A phenylalanine on a strand of the target, an anti-sigma-factor antagonist from Magnetococcales, meets the starting nanobody through both packing and backbone hydrogen bonding. The nanobody's CDR3 loop runs along that strand, while CDR1 and CDR2 reach a neighbouring helix. All structures and binding effects here are computed predictions, not laboratory measurements.

Target sequence: MIDFSVNDSGDTGTLVLSGGVTIQHAVQLKETLLEGISVAKRLVVNLSDLEKADLTAVQLLCAAHRSLNDKGKSLDIEGNIADAWHSAVKDSGYTGCINTNDRSGLWTGEGN

Starting nanobody: QVKLEESGGGLVQAGGSLRLSCAASERSSSFLRMAWFRQAPGAEREFVAVIQWVLGKPYYADSVKGRFTISRDNAKVTVYLQMNNLKREDTAVYFCAVNRRISDLSYEGPIYYWGQGTQVTVSS

In silico complex, binder last:
């Protein structure tokens, strides 16, 4: 499930990824991220209820993270990062975001 | 607080055209969907059209496909509804609406803020 909302001031968008977020959700996730990057100055991501993810989710979120940083905007994590996310990063071997500013271990595949 | 101002309603003969406008008074970049709904006397409010604000992708109710066109002007924070080949059943109060939330795939998502409405009357 992909849920996105913008607060009343319009500067913070909250993205909640829950259940399965995989290649089957690629178009929805991509369009949602494009809208979020365009409207918000800060993107807050919640992965605590994520049950399944794959390389698609990792790549799209990484692209969003890089795009926000290039615009002087931020991506932050709210709550715990589900094991499903760490497994997706690790199982895919994805390294595209390792050298980005990572305050939570989001891009290394290591749990905290 | 969002304020929506609809305009462009009026009386028109069947087969005619009208263009509705809805201007938002708040930051347009915080909206994700802008839509038109309508309500005929004694009926429930019904969906007409919606546009994804950022991506510009429109979606229409079956009853208006091919006759109505939704569009937007980001700079003016305004959404439009071009209504062609109007029919008597199109007579209603037309409401502009906006929201700031997407859940799953939804062209009609939850609507947070409503305009006051503008009357469209189609005469024979």
């Amino acid at each position: 499930m992909i849920d996105f909302s913008v607060n009343d001031s319009g500067d913070t968008g909250t993205l909640v990824l829950s259940g399965g977020v995989t290649i089957q959700h690629a178009v929805q996730l991509k369009e949602t991220l494009l809208e979020g990057i365009s409207v918000a100055k800060r993107l807050v991501v919640n992965l605590s209820d994520l049950e399944k993810a794959d390389l698609t989710a990792v790549q799209l979120l990484c692209a969003a993270h890089r795009s926000l940083n290039d615009k002087g905007k931020s991506l932050d994590i709210e709550g715990n990062i589900a094991d499903a996310w760490h497994s997706a990063v690790k199982d895919s071997g994805y390294t595209g975001c390792i050298n980005t500013n990572d305050r939570s271990g989001l891009w290394t595949g290591e749990g905290n | 607080q969002v304020k929506l101002e609809e305009s462009g309603g009026g009386l028109v003969q069947a087969g005619g055209s009208l263009r509705l406008s809805c201007a938002a008074s708040e930051r347009s970049s915080s909206f994700l969907r802008m839509a038109w709904f309508r309500q005929a006397p004694g009926a429930e409010r019904e969906f007409v059209a919606v546009i994804q604000w950022v991506l510009g992708k429109p979606y229409y109710a079956d009853s208006v496909k091919g006759r109505f066109t939704i569009s937007r002007d980001n700079a003016k924070v305004t959404v439009y509804l071009q209504m062609n080949n109007l029919k008597r059943e199109d007579t209603a109060v037309y409401f502009c609406a906006v929201n700031r939330r997407i859940s799953d795939l939804s062209y009609e998502g939850p609507i947070y803020y409503w305009g006051q409405g503008t009357q469209v009357t189609v005469s024979s």

Numbering is sequential along each chain. Every mutation is made in the template, meaning the best nanobody so far.

## Variant 1

Problem: Phenylalanine goes in place of Leu32, which contacts target Phe4 and Val6, and glycine in place of Leu55, which contacts target Glu31 and Glu35. Would you keep this variant or drop it?

Solution: Drop it; predicted binding suffers. No reliable complex emerges. Crowding at position 32 or lost packing at 55 could be responsible.

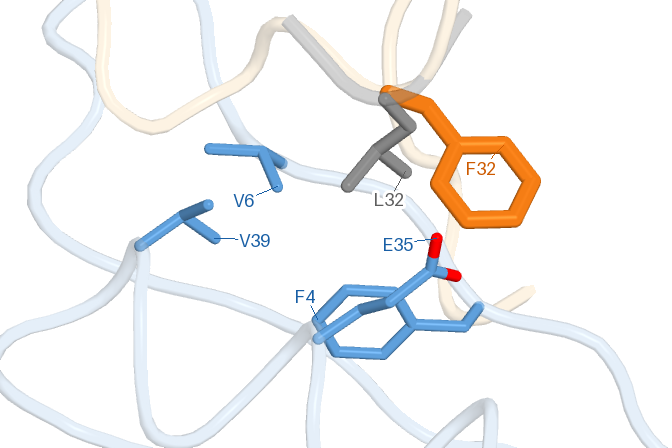
Phenylalanine in place of Leu32, overlaid on the template's pose, with the old side chain gray, the new orange, and target Phe4, Val6, Glu35 and Val39 blue. Only one of the repeated predictions is pictured each time, with dashes for its possible hydrogen bonds; a bond that most other predictions lack is treated as absent in the text.

## Variant 2

Problem: Glycine goes in place of Ser30, serine in place of Asp104 and arginine in place of Leu105. Ser30 grazes target Val6 and Gly10, Asp104 contacts target Met1, Ile2 and Gln28, and Leu105 brushes that glutamine. Keep, cut, or indifferent?

Solution: Keep; modelled binding improves, making this the template. Ser104 adds a hydrogen bond to target Ile2's backbone, and Arg105 rests against target Met1. A better grip on the strand's end may explain the gain, though no mutation is isolated.

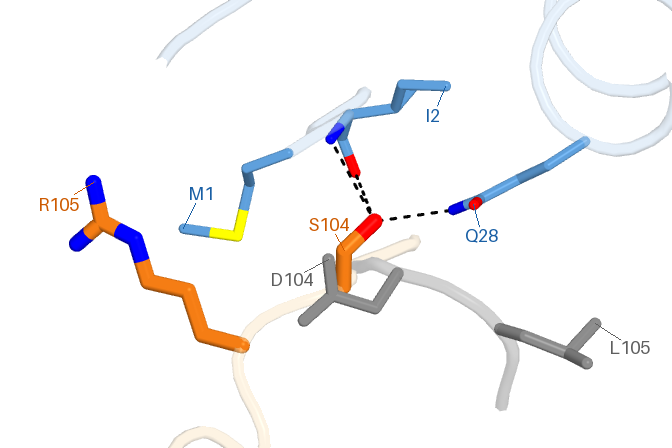
Serine in place of Asp104 and arginine in place of Leu105, beside target Met1, Ile2 and Gln28.

## Variant 3

Problem: Serine goes in place of Asn99, a CDR3 residue without lasting target contact. How does this stack up against the template?

Solution: Ahead on predicted binding, so it is carried forward. Ser99 makes no lasting contact either, leaving the gain unexplained.

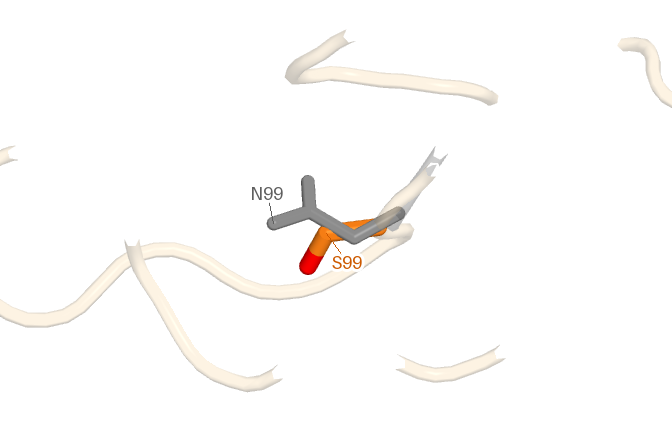
Serine in place of Asn99, with no target residue near enough to draw.

## Variant 4

Problem: Histidine goes in place of Arg101, which lies against target Ser5. Keep it or drop it?

Solution: Either way; computed binding hardly shifts, and the template stays. His101 also lies against Ser5, suggesting that either side chain can supply this packing.

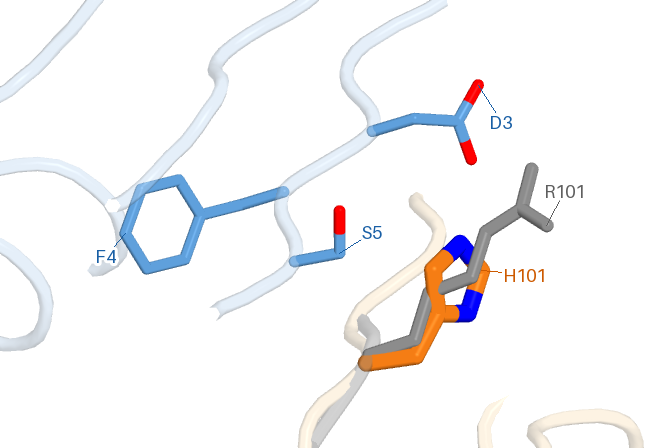
Histidine in place of Arg101, beside target Asp3, Phe4 and Ser5.

## Variant 5

Problem: Asparagine goes in place of Val54, which nestles against Glu35 and Ser38 on the target helix. What is your call?

Solution: Cut; predicted binding worsens sharply, with no dependable pose. Asparagine's polar amide probably sheds water here without finding good hydrogen-bond partners, a cost that nonpolar valine avoids.

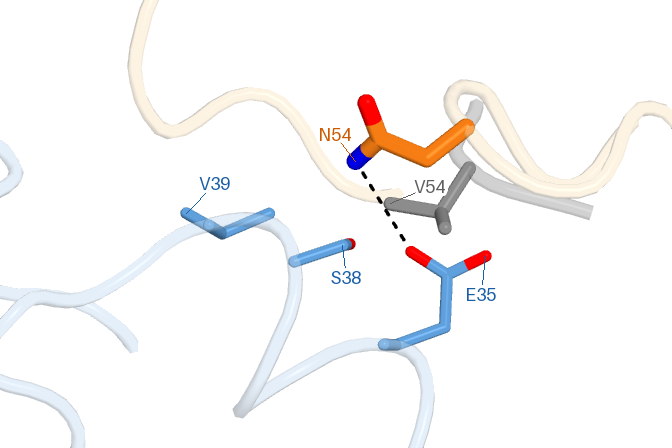
Asparagine in place of Val54, beside target Glu35, Ser38 and Val39.

## Variant 6

Problem: Alanine goes in place of Gly30, which skims target Val6 and Val39, and tyrosine in place of Arg100, which packs and pairs backbones with Val6. How does this compare with the template?

Solution: Roughly level in modelled binding, so the template stands. Ala30 meets target Gly10, while Tyr100 loses the packing but retains the backbone bond, which needs no particular side chain. Gains and losses may cancel.

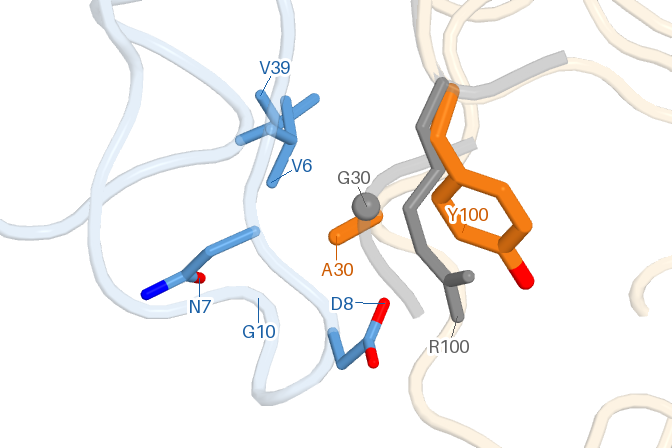
Tyrosine in place of Arg100 and alanine in place of Gly30, near target Val6, Asp8 and Gly10.

## Variant 7

Problem: Glutamine goes in place of Gly30, near target Val6 and Val39, and histidine in place of Val54, against target Glu35 and Ser38. Keep or drop?

Solution: Drop it; expected binding suffers badly, and the pose is uncertain. Together with variant 5, this suggests that position 54 resists polar groups, although Gln30 may contribute.

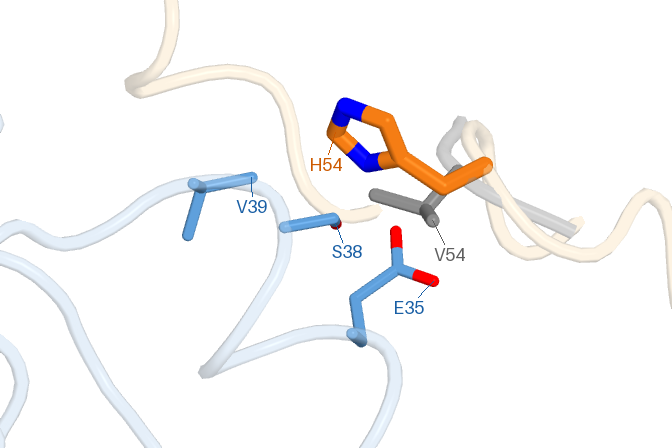
Histidine in place of Val54, beside target Glu35, Ser38 and Val39.

## Variant 8

Problem: Threonine goes in place of Pro58, which has no stable target contact, and valine in place of Ile102, which packs and pairs backbones with target Phe4. Keep, cut, or indifferent?

Solution: Keep; predicted binding improves, and both mutations join the template. Their contacts are unchanged, though binder Ser104 gains packing with target Met1. The smaller valine may fit better, but the contacts do not settle the cause.

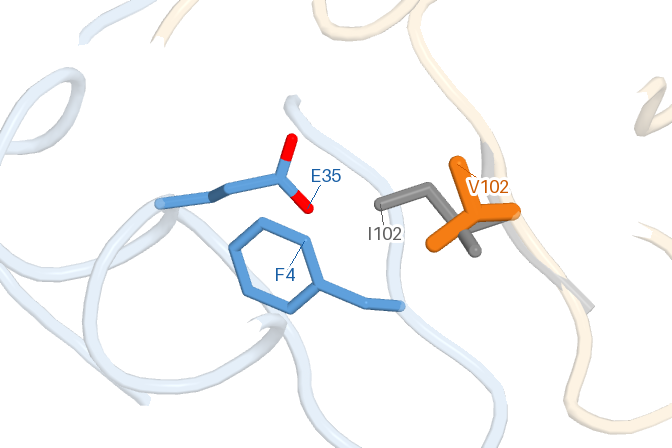
Valine in place of Ile102, beside target Phe4 and Glu35.

## Variant 9

Problem: Isoleucine goes in place of Val102, against target Phe4, and tyrosine in place of Arg105, against target Met1. Where does this stand relative to the template?

Solution: Behind it on computed binding. Both positions retain their partners, and Ile102 also reaches target Thr32. The extra bulk may fit less comfortably, though either mutation could be responsible.

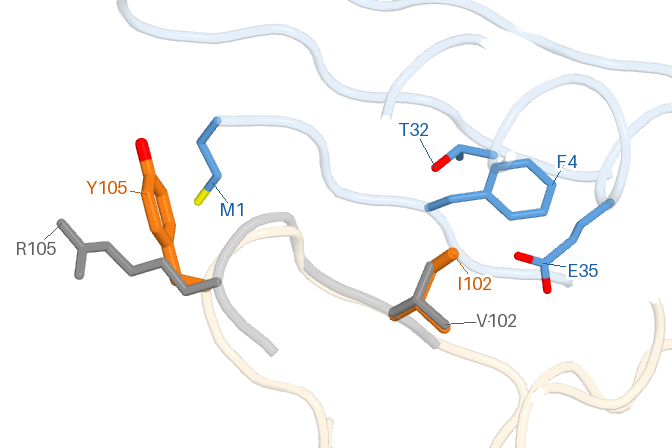
Isoleucine in place of Val102 and tyrosine in place of Arg105, near target Met1, Phe4 and Thr32.

## Variant 10

Problem: Valine goes in place of Arg33, which forms a salt bridge with target Glu35, and threonine in place of Ser103, whose backbone hydrogen-bonds to target Gln28. Would you keep it?

Solution: Drop it; predicted binding falls steeply. Val33 loses steady contact, and Thr103 exchanges the bond for packing against target Asp3. The missing salt bridge is the likelier cause.

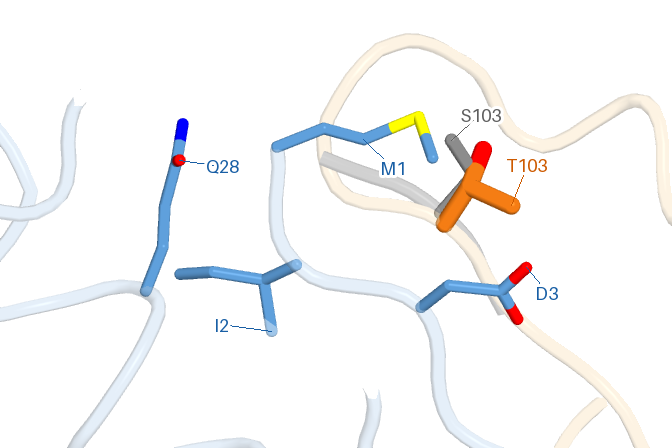
Threonine in place of Ser103, beside target Met1, Asp3 and Gln28.

## Variant 11

Problem: Proline goes in place of Ser29 and arginine in place of Gly30, both grazing the target loop around Gly10. Asparagine goes in place of Ser103, bonded to target Gln28. Your call?

Solution: Cut; modelled binding worsens. Arg30 hydrogen-bonds to the backbones of target Asp8 and Ser9, but Pro29 loses touch and Asn103 trades Gln28 for target Asp3. Altered loop shapes may outweigh the new bonds.

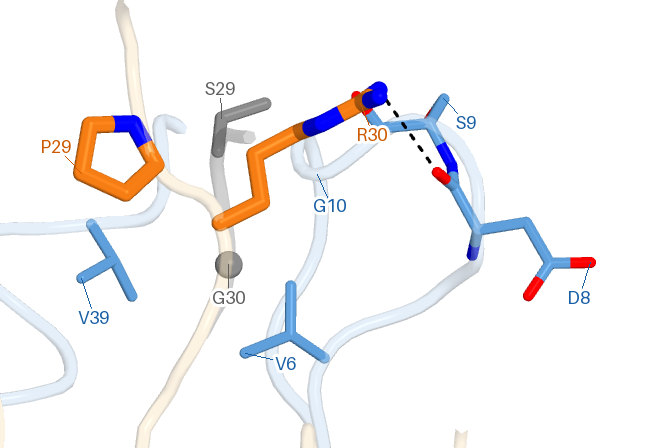
Arginine in place of Gly30 and proline in place of Ser29, near target Asp8, Ser9 and Gly10.

## Variant 12

Problem: Serine goes in place of Gly30, which brushes target Val6, Gly10 and Val39, and isoleucine in place of Val102, against target Phe4. How does this stack up?

Solution: Far behind the template on predicted binding. Ser30 only skims the target, Ile102 shifts its packing to target Glu35, and binder Ser104 leaves target Met1. As in variant 9, isoleucine may disturb CDR3's seating, though serine could share the blame.

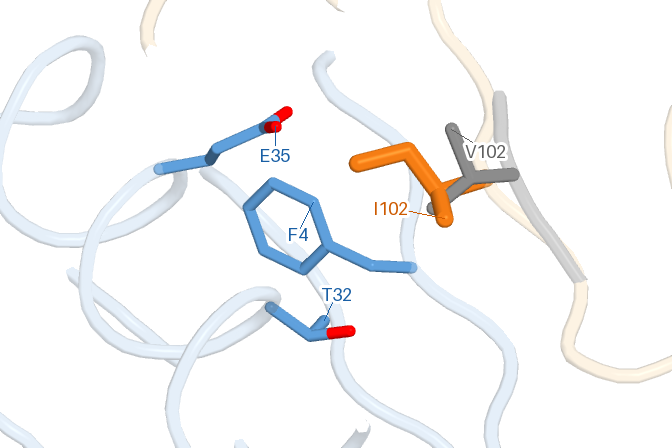
Isoleucine in place of Val102, beside target Phe4, Thr32 and Glu35.

## Variant 13

Problem: Methionine goes in place of Leu32, which contacts target Phe4, Val6 and Val39, and tyrosine in place of Lys57, salt-bridged to target Glu31. Keep or drop?

Solution: Drop it; computed binding suffers greatly. Met32 touches target Phe4 and Glu35 but leaves the valines, while Tyr57 merely rests against Glu31. Lost hydrophobic packing and lost charge pairing are both plausible causes.

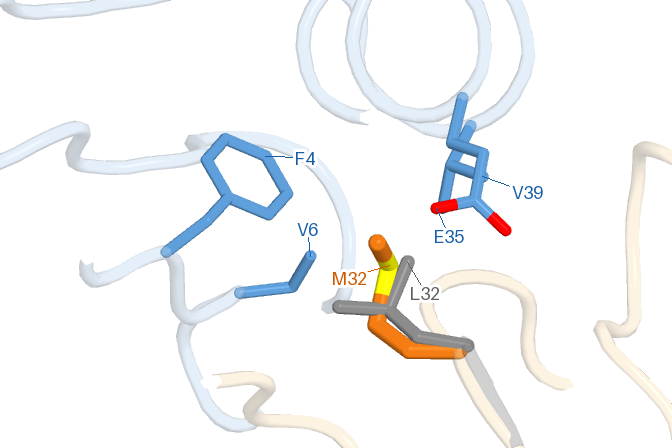
Methionine in place of Leu32, beside target Phe4, Val6, Glu35 and Val39.

## Variant 14

Problem: Valine goes in place of Gly30, lightly touching target Val6, Gly10 and Val39, and glutamate in place of Arg33, paired with target Glu35. Keep, cut, or indifferent?

Solution: Cut; expected binding is far worse. Val30 settles against Gly10 and Val39, but Glu33 has no steady partner. Reversing the charge probably turns attraction to Glu35 into repulsion.

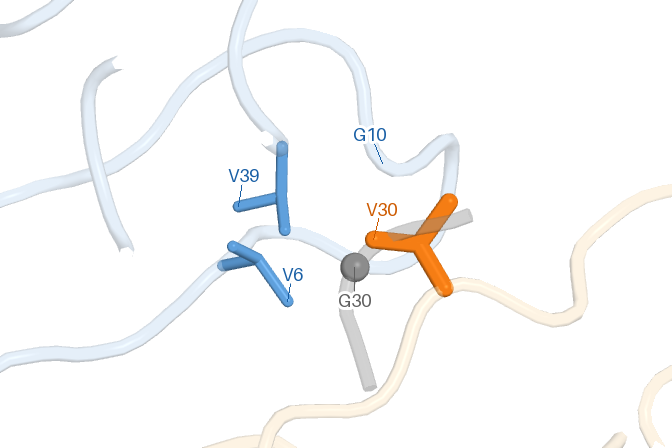
Valine in place of Gly30, beside target Val6, Gly10 and Val39.

## Variant 15

Problem: Phenylalanine goes in place of Ser29, which grazes target Ser9 and Gly10, and valine in place of Arg33, the partner of target Glu35. Ahead of the template, behind, or level?

Solution: Far behind on predicted binding, with no trustworthy pose. Valine cannot form the salt bridge, which likely matters here as in variant 10; the phenylalanine's role is unresolved.

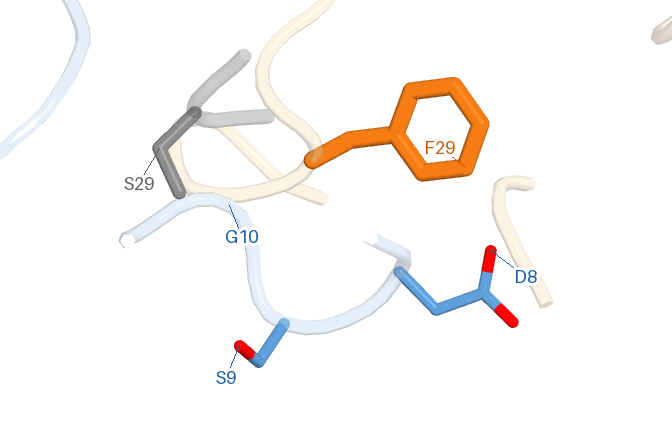
Phenylalanine in place of Ser29, overlaid on the template's pose near target Asp8, Ser9 and Gly10.

## Variant 16

Problem: Aspartate goes in place of Gly30, near target Gly10, and phenylalanine in place of Leu55, against target Glu31 and Glu35. Glutamate goes in place of Arg100, which contacts target Val6 and salt-bridges to target Asp8. Would you keep this?

Solution: Drop it; modelled binding deteriorates severely, and no convincing complex forms. The added negative charges probably repel this acidic site, though the aromatic ring could also interfere.

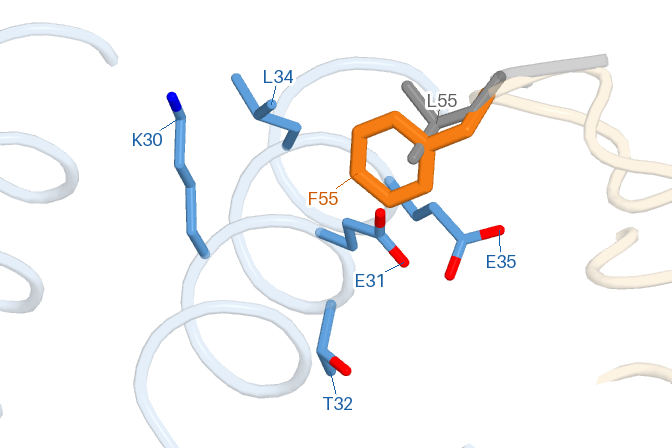
Phenylalanine in place of Leu55, overlaid on the template's pose near target Glu31, Leu34 and Glu35.

## Variant 17

Problem: Glutamine goes in place of Arg33, salt-bridged to target Glu35. What is your call?

Solution: Cut; predicted binding worsens greatly. Gln33 holds no lasting contact. This lone mutation is the clearest evidence that the position needs arginine's charge and reach, since a neutral polar group apparently cannot substitute.

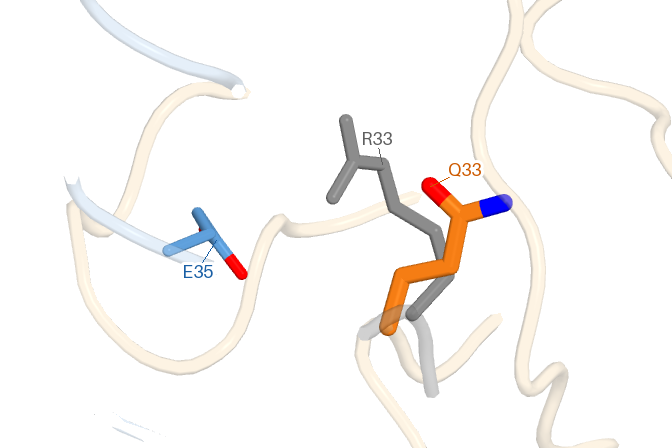
Glutamine in place of Arg33, beside target Glu35.

## Variant 18

Problem: Leucine goes in place of Phe31, which brushes target Val39, and threonine in place of Ser103, bonded to target Gln28. How does this compare with the template?

Solution: Ahead on computed binding, so it becomes the template. Leu31 still only brushes Val39, while Thr103 retains the bond and adds packing against target Met1 and Asp3. Binder Ser29 gains a hydrogen bond to target Ser9, and binder Arg101 a salt bridge to Asp3. Strand-favoring threonine may help, making the loss of Arg33 the likely fault in variant 10, but Leu31 could also contribute.

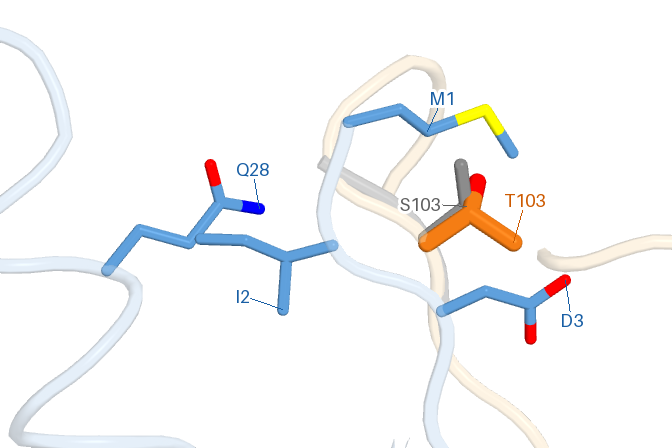
Threonine in place of Ser103, beside target Met1, Ile2, Asp3 and Gln28.

## Variant 19

Problem: Tyrosine goes in place of both Leu55, against target Glu31, Leu34 and Glu35, and Arg101, which touches target Ser5 and salt-bridges to target Asp3. Keep or drop?

Solution: Drop it; predicted binding suffers. Tyr55 hydrogen-bonds to Leu34's backbone but leaves Glu31, and Tyr101 makes only a hydrogen bond to Asp3. Since position 101 tolerates histidine, the ring at 55 may be the greater burden.

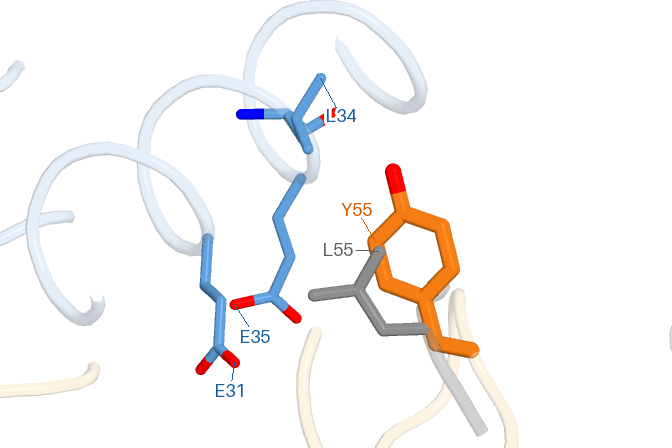
Tyrosine in place of Leu55, beside target Glu31, Leu34 and Glu35.

## What the target wants

Variant 18 is the best design, far ahead of the start in predicted binding, with a moderately confident interface. It carries the new residues Gly30, Leu31, Thr58, Ser99, Val102, Thr103, Ser104 and Arg105.

Final nanobody: QVKLEESGGGLVQAGGSLRLSCAASERSSGLLRMAWFRQAPGAEREFVAVIQWVLGKTYYADSVKGRFTISRDNAKVTVYLQMNNLKREDTAVYFCAVSRRVTSRSYEGPIYYWGQGTQVTVSS

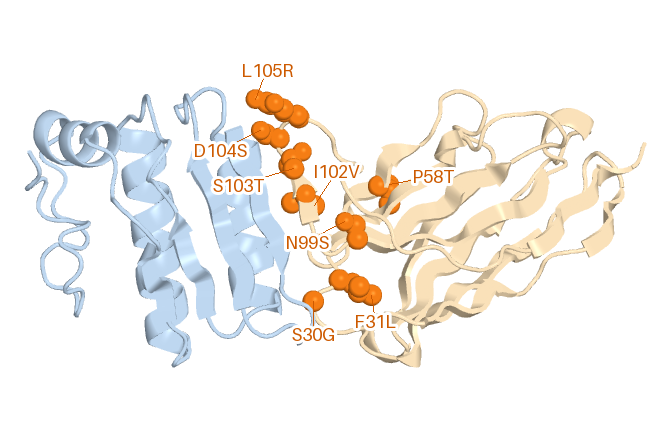
The final complex, with the target pale blue, the binder pale orange and side chains that differ from the start as orange spheres.

The predictions favor a CDR3 whose positions 100, 102 and 104 pair backbones with target Val6, Phe4 and Ile2. Compact side chains at 102 to 104 appear to suit this arrangement, with Arg105 against target Met1.

Along the helix, the clearest preferences are for arginine at binder position 33, facing target Glu35, and a small nonpolar residue at 54. Combined mutations also suggest retaining Leu32 on the target's Phe4, Val6 and Val39 patch, Leu55 against the helix, Lys57 opposite target Glu31, and glycine or alanine at 30.

The predictions disfavor losing Arg33 or making position 54 polar and, less certainly, aromatic rings at 55 or added negative charge facing this acidic surface.